Fitting a Minibinder to the MPN Domain of CD630_11440

A binder at this site had to cover exposed isoleucines while accommodating the lysines and arginines beside them, which prefer water or a polar partner. The target was the MPN domain of the UPF0758 protein CD630_11440 from Clostridioides difficile, and the binder had 67 residues. Binding was never measured, and every structure and outcome here came from a prediction model.

Target: KIMNPWDIQRYYMDSLRYLKKEVFKAVLLNTKNEIISDVDVSIGTLSSSLVHPREVFKEAIRRSASKIIVMHNHPSGSVEPSREDKNITSRLIKCGEIIGIEIIDHIIIGDGLYFSFKENMII

Starting binder: DSELTDEEFLRVVQAMQRAAAVDPEMAPVFDLLFNDDDFRPGGPPPSDNPVEEYKALFAELRRRRYR

Backbone model:
């Protein structure tokens, strides 16, 4: 059960921190905040045109997800969000509000560090 | 099982399609999420409250999976 950003980053840190490429992942949650599954949406350079809402939300609908946490790694090890990270997040949040599957956080994974958009009041 | 059946998924997509026909915020999102391969030929049936029906259907299917 996921209750805060620390819970989710702890679960995914080792799978993401050592990757040499950026991977954008959507983590699907049920109404009880349990992880249903996760989907790798993009591998390689992130851009708003490469992280397509269809790849996130179609699976979320199929799995009856209530909420989504999105996350990605920075191979550099730093966790500061880029402008593109913020643009991608904003686009997905708008889609989620309209279709009824809420994006509740975006988590950036570095080398043993994380940044939560929600903890830092960006969302 | 947590996954919608193919029939249930199609019901959700068709309900969203009906909502998109009358809701200007839903229309571009529906077009962004789905293409011709995602639903069957034929028009959706008429509805008095399609946005409410979509949300109620999806919420009910979610409730059955994760009570």
């Amino acid at each position: 059960k996921i209750m805060n950003p620390w819970d989710i980053q702890r679960y995914y840190m080792d799978s993401l921190r050592y990757l040499k490429k950026e991977v954008f992942k959507a983590v699907l949650l049920n109404t009880k905040n349990e992880i249903i599954s996760d989907v790798d949406v993009s591998i390689g350079t992130l851009s708003s045109s490469l992280v397509h809402p269809r790849e996130v939300f179609k699976e979320a609908i199929r799995r009856s997800a209530s909420k989504i946490i999105v996350m990605h790694n920075h191979p550099s090890g730093s966790v500061e969000p880029s402008r593109e990270d913020k643009n991608i997040t904003s686009r997905l949040i708008k889609c989620g509000e309209i279709i009824g599957i809420e994006i509740i956080d975006h988590i950036i994974i570095g080398d043993g560090l994380y940044f939560s958009f929600k903890e830092n009041m960006i969302i | 099982d947590s996954e919608l059946t193919d029939e249930e998924f199609l019901r959700v997509v068709q309900a969203m399609q009906r909502a998109a026909a009358v809701d200007p915020e839903m229309a571009p999102v529906f077009d962004l999420l789905f293409n011709d391969d995602d639903f069957r030929p034929g028009g959706p049936p008429p509805s008095d409250n399609p946005v409410e029906e979509y949300k109620a259907l999806f919420a009910e299917l979610r409730r059955r999976r994760y009570r």

All mutations were in the binder. Each mutant was built on, and compared with, the best sequence so far, called the working design.

1. Asp6Thr, Phe9Ile, Leu32Pro and Tyr66Leu were introduced together. On the target, Asp6 had paired with Arg62, Phe9 had touched Ile61 and Arg62, Leu32 had met His52 and Pro53, and Tyr66 had contacted Asn30, Ile36, Arg63 and Ser64. The predicted interaction suffered severely, and no reliable pose emerged. Proline may have disrupted the second helix, but the cause was not isolated.

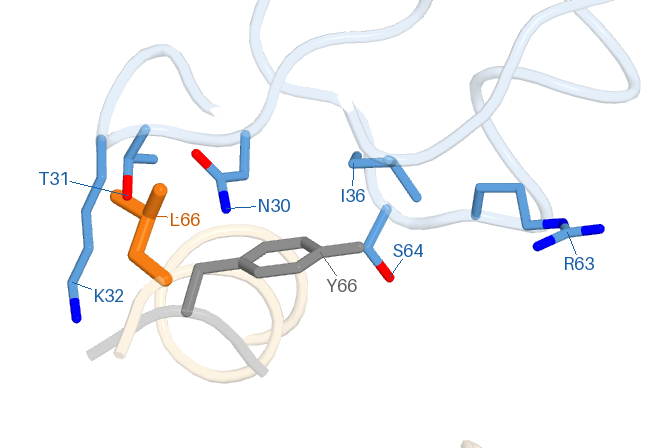
Tyr66Leu laid onto the earlier pose near target Asn30, Ile36 and Ser64, with the old side chain gray, the new one orange and the target blue. These views use one predicted model apiece and draw its polar contacts as dashes; the discussion ignores those that don't recur across predictions.

2. This mutant combined Ser2Thr, Phe9Trp, Leu33Ile and Asp38Pro. Ser2 had only grazed the target, Phe9 had covered target Ile61 and Arg62, Leu33 had rested on target Pro53, Phe57 and Ile99, and Asp38 had paired with target Lys58. Predicted affinity was roughly retained, and the working design stayed. Trp9 and Ile33 both reached target Lys58, perhaps offsetting the lost salt bridge.

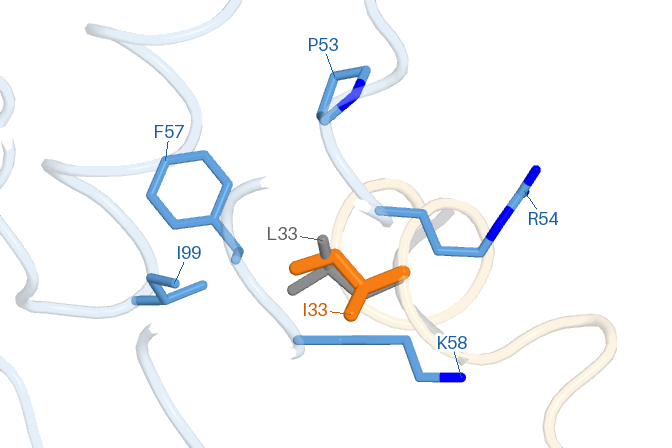
Leu33Ile beside target Pro53, Phe57, Lys58 and Ile99.

3. Leu4Gln and Asp6Tyr altered two partners of target Arg62, while Tyr66Leu again replaced the ring near target Asn30. Bearing these mutations, the binder was predicted to bind far less strongly, with no trustworthy pose. As in mutant 1, an acid and a hydrogen-bonding ring were removed together, so either might have mattered.

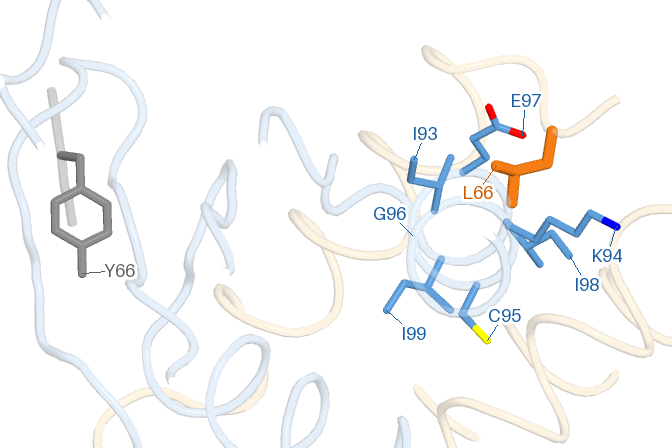
Tyr66Leu laid onto the earlier pose, with target Ile93 through Ile99 drawn.

4. Glu3Asn changed a loop residue lying against target Arg62 and Arg63, and Phe34Leu and Asp38Gln changed two partners of target Lys58. Grafting them onto the working design loosened its predicted grip. Asn3 and Gln38 barely reached the target, and Leu34 lost steady contact. Removing two acids and a ring probably suited this basic surface poorly.

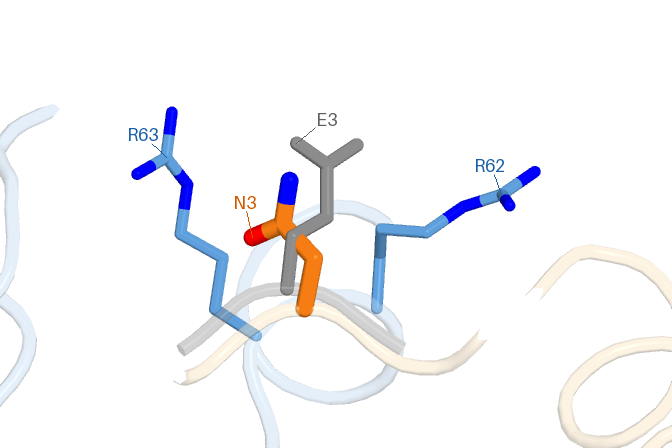
Glu3Asn beside target Arg62 and Arg63.

5. Leu33Ile returned, now with Arg40Asp and Lys55Arg. Leu33 had sat on the hydrophobic patch around target Phe57, Arg40 had lacked a steady partner, and Lys55 had brushed target Ile98. In the modelled complex, this mutant bound more favorably and became the working design. Ile33 traded target Pro53 for Lys58, while Arg55 hydrogen-bonded to the backbone of target Glu97 and Ile98. Arginine suits the exposed carbonyls at a helix end, and Asp40, though making no steady contact, may have eased charge repulsion.

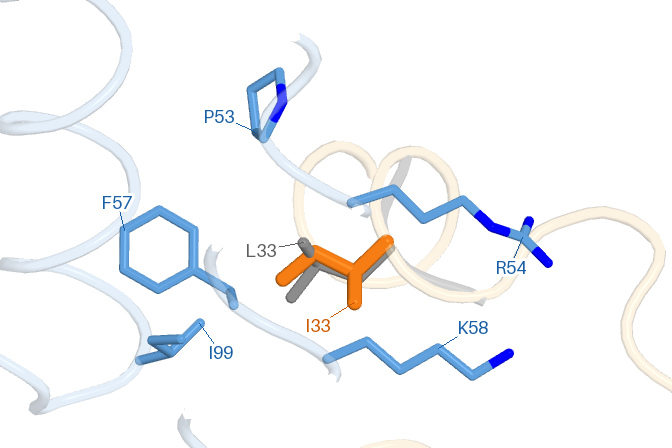
Leu33Ile among target Pro53, Phe57, Lys58 and Ile99.

6. Asp36Gly altered a loop residue with no steady contact, and Tyr66Gln replaced a ring that touched target Asn30 and Ile36 and hydrogen-bonded to target Arg63 and Ser64. The predicted interaction benefited, and both mutations were carried forward. Gln66 lay against target Asn30 and hydrogen-bonded to target Thr31. An amide plausibly suited this polar loop, although glycine's flexibility might also have helped.

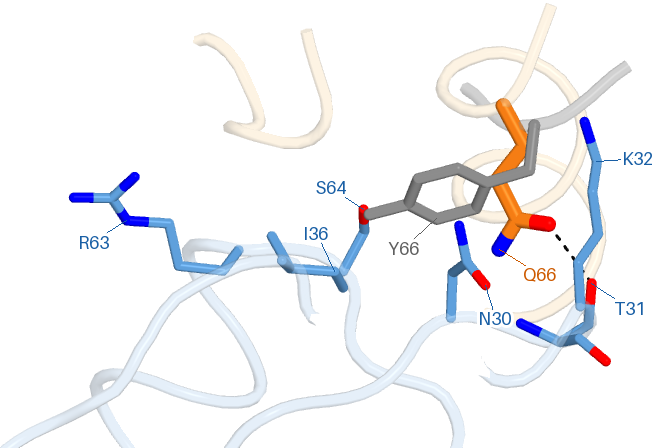
Tyr66Gln near target Asn30, Thr31, Ile36 and Ser64.

7. Next came Ser2Thr, Glu25Ala, Leu32Ala and Phe58Tyr. On the target, Ser2 now contacted Ile36, Arg63 and Ser64, Glu25 touched Ile98, Leu32 met His52 and Pro53, and Phe58 lay on Ile61, Ser64 and Ile101. Predicted affinity diminished. Thr2 kept serine's contacts and Tyr58 added hydrogen bonds to the backbone of target Ala60 and Ala65, but binder Leu4 and Arg62 each lost a hydrogen bond. Both alanines also gave up packing, and these losses may have outweighed the gain.

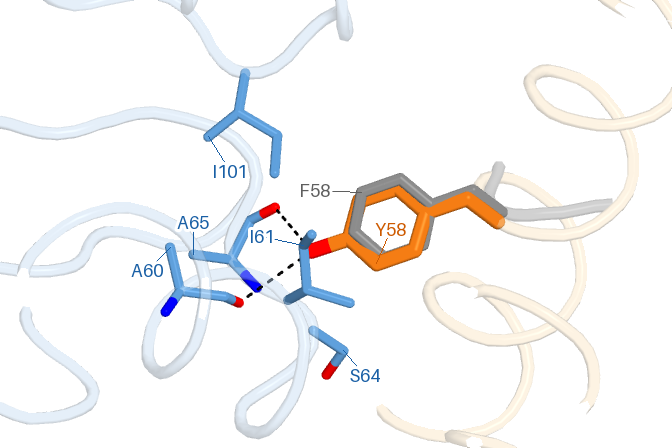
Phe58Tyr with target Ala60, Ile61, Ser64, Ala65 and Ile101.

8. Ser2Phe, Asn35Trp and Gln66Asn replaced residues that had, respectively, hydrogen-bonded to target Arg63 and Ser64, skimmed target Arg54 and hydrogen-bonded to target Thr31. The resulting binder was expected to bind less strongly. Trp35 gained a backbone hydrogen bond to target Arg54, but Phe2 lost the bond to target Arg63. Asn66, one methylene shorter than glutamine, apparently fell short of its partner.

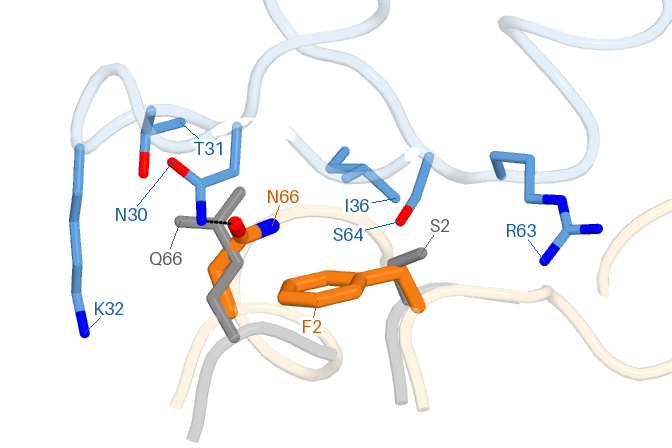
Ser2Phe and Gln66Asn near target Asn30, Thr31, Arg63 and Ser64.

9. Val29Ala and Leu32Ala trimmed the second helix, where Val29 touched target Cys95, Ile98 and Ile99 and Leu32 touched target His52 and Pro53. Asp37Glu lengthened an acid now paired with target Lys58. These mutations left the predicted grip about unchanged and were not adopted. Ala29 still met target Ile98, Ala32 met target Pro53, and Glu37 kept the salt bridge. Binder Ile33 reached target Cys95, possibly compensating for the smaller side chains.

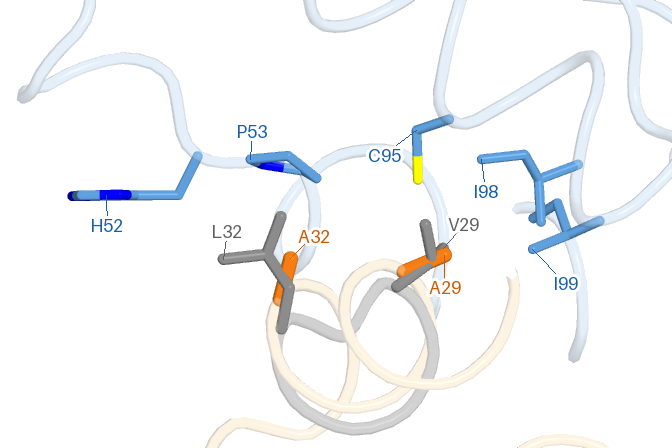
Val29Ala and Leu32Ala facing target His52, Pro53, Cys95, Ile98 and Ile99.

10. This mutant carried Leu4Phe, Glu25Gln and Ile33Glu. On the target, Leu4 had contacted Arg62 and Ser64, Glu25 had touched Ile98, and Ile33 had covered Phe57, Lys58 and Ile99. In the modelled complex, it bound far less favorably. Phe4 remained engaged and Gln25 nearly lost contact, while Glu33 abandoned the patch for target Arg54. The cost of burying a carboxylate was a likely cause.

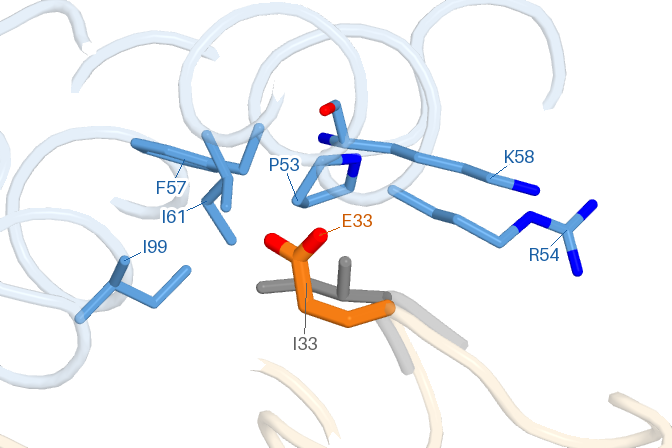
Ile33Glu with target Arg54, Phe57, Lys58 and Ile99.

11. Phe9Asp and Phe34Thr replaced the rings flanking target Ile61, and Arg65Leu changed a residue that grazed target Ser64. The predicted interaction suffered greatly. Leu65 settled against target Ser64, but Asp9 and Thr34 hardly touched anything, and binder Ser2 lost its contacts. Uncovering target Ile61 from both sides probably cost more than an acid near target Arg62 could repay.

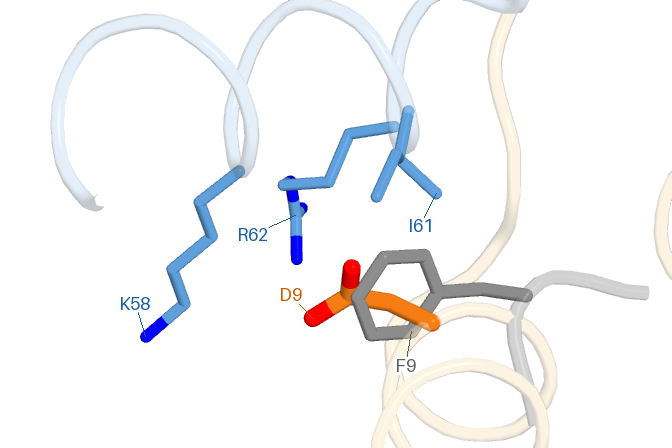
Phe9Asp beside target Lys58, Ile61 and Arg62.

12. Leu32Asp, Arg65His and Gln66Tyr were combined. On the target, Leu32 had covered His52 and Pro53, Arg65 had skimmed Ser64, and Gln66 had bonded to Thr31. Predicted affinity fell sharply. His65 stayed peripheral, Tyr66 regained its original contacts, and Asp32 paired with target Arg91. That salt bridge apparently could not make up for the lost packing and the reversion at position 66.

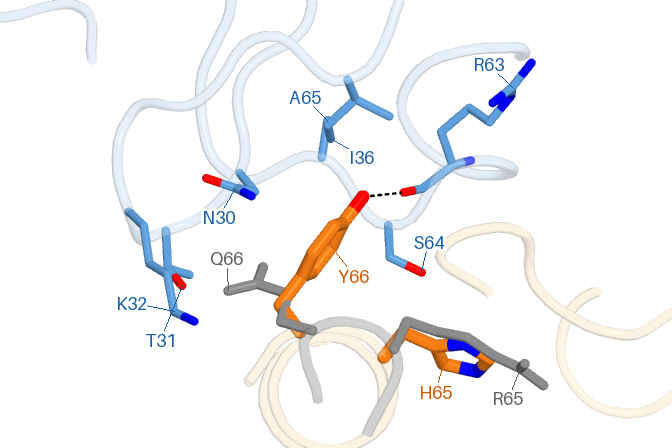
Gln66Tyr and Arg65His near target Asn30, Thr31, Ile36 and Ser64.

13. Glu3Ala removed the acid beside target Arg62 and Arg63, and Val29Asp placed one where valine had met target Cys95, Ile98 and Ile99. With both, the binder was predicted to bind much less strongly, and its pose was uncertain. Since alanine had been tolerated at position 29, charge against nonpolar surface seemed a likelier problem than lost bulk, although Glu3Ala may have contributed.

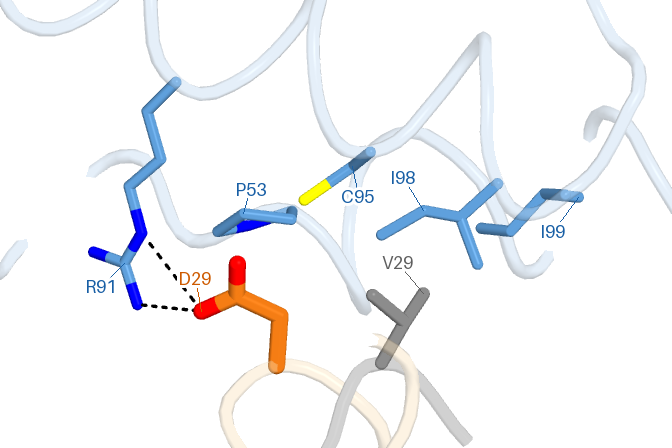
Val29Asp with target Cys95, Ile98 and Ile99.

14. Phe9Thr, Arg55Met and Phe58Tyr followed. Both phenylalanines had touched target Ile61, and Arg55 had bonded to the backbone of target Glu97 and Ile98. The predicted grip was essentially unchanged, so the working design stood. Thr9 touched only target Arg62, Met55 lay on target Ile99 and Gly100, and Tyr58 again formed its hydrogen bonds. Gains may have balanced losses, and neither Phe9 nor Arg55 appeared indispensable.

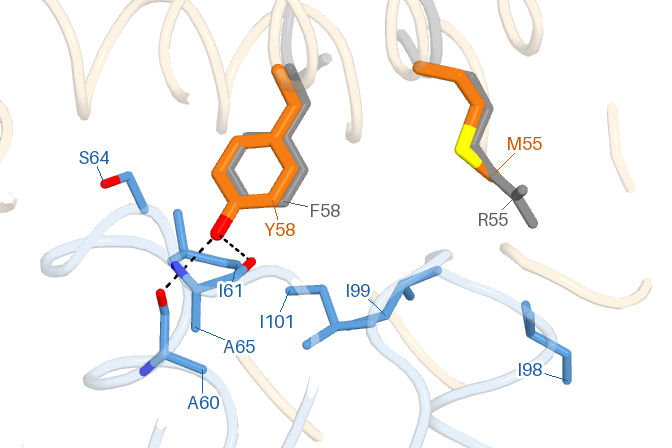
Phe58Tyr and Arg55Met near target Ala60, Ile61, Ala65 and Ile99.

15. Here Phe58Tyr came with Pro46Ala, Arg65Lys and Arg67Gln. Phe58 had lain on target Ile61, Ser64 and Ile101, whereas the other three had made little or no contact. In the modelled complex, the mutant bound more favorably and became the working design. Tyr58 kept the ring's packing and bonded to the backbone of target Ala60 and Ala65, although binder Arg62 lost its bond to the latter. Only position 58 gained contacts, but mutants 7 and 14 suggested that any benefit depended on the accompanying mutations.

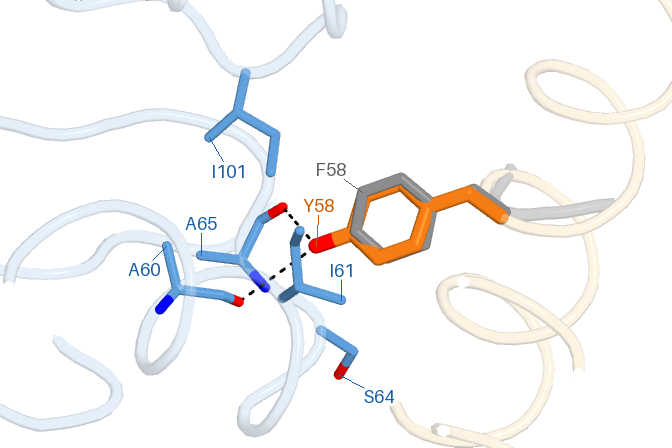
Phe58Tyr beside target Ala60, Ile61, Ser64, Ala65 and Ile101.

16. Ile33Arg replaced the side chain on target Phe57, Lys58 and Ile99, and Asp37Leu replaced an acid now bridging target Arg54 and Lys58. The predicted interaction suffered heavily. Arg33 only brushed target Arg54, and Leu37 found no steady partner. Losing packing and salt bridges together, while adding positive charge near basic residues, offered a plausible explanation.

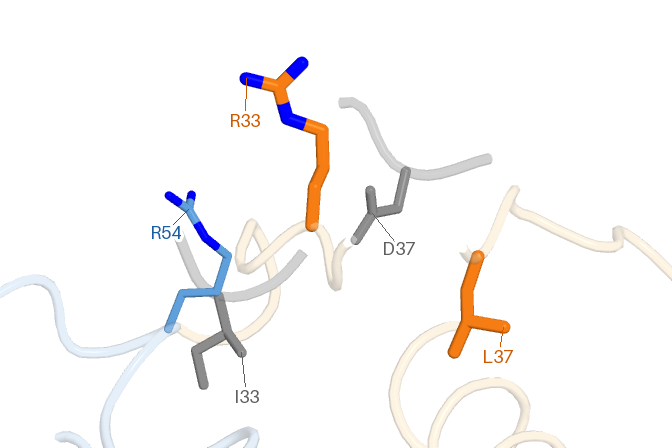
Ile33Arg and Asp37Leu with target Arg54, the old binder laid onto the new pose.

The best design was mutant 15, which had a confidently modelled interface and ranked far above the start in predicted binding. It carried Leu33Ile, Asp36Gly, Arg40Asp, Pro46Ala, Lys55Arg, Phe58Tyr, Arg65Lys, Tyr66Gln and Arg67Gln.

Final binder: DSELTDEEFLRVVQAMQRAAAVDPEMAPVFDLIFNGDDFDPGGPPASDNPVEEYRALYAELRRRKQQ

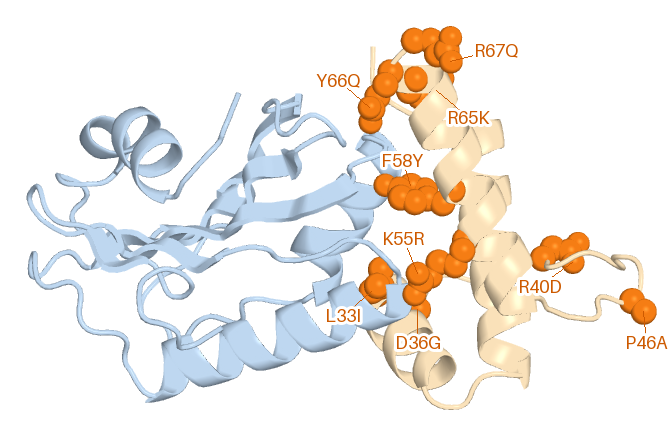
The final complex, with the target pale blue, the binder pale orange and side chains that differ from the start shown as orange spheres.

Overall, the predictions favored nonpolar side chains at binder positions 29, 32 and 33, over target Pro53, Phe57, Ile98 and Ile99, and aromatic rings at 34 and 58 around target Ile61. Position 9 was more tolerant. They favored acids at binder positions 6 and 37, facing target Arg62, Arg54 and Lys58. At the edges, they favored hydrogen bonds from binder Ser2, the Leu4 backbone, Arg55, Tyr58 and Gln66. Although no mutation was tested alone, the clearest things to avoid were charge at 29, 32 or 33, removing both rings at 9 and 34, and stripping away the acids that faced the target's basic residues.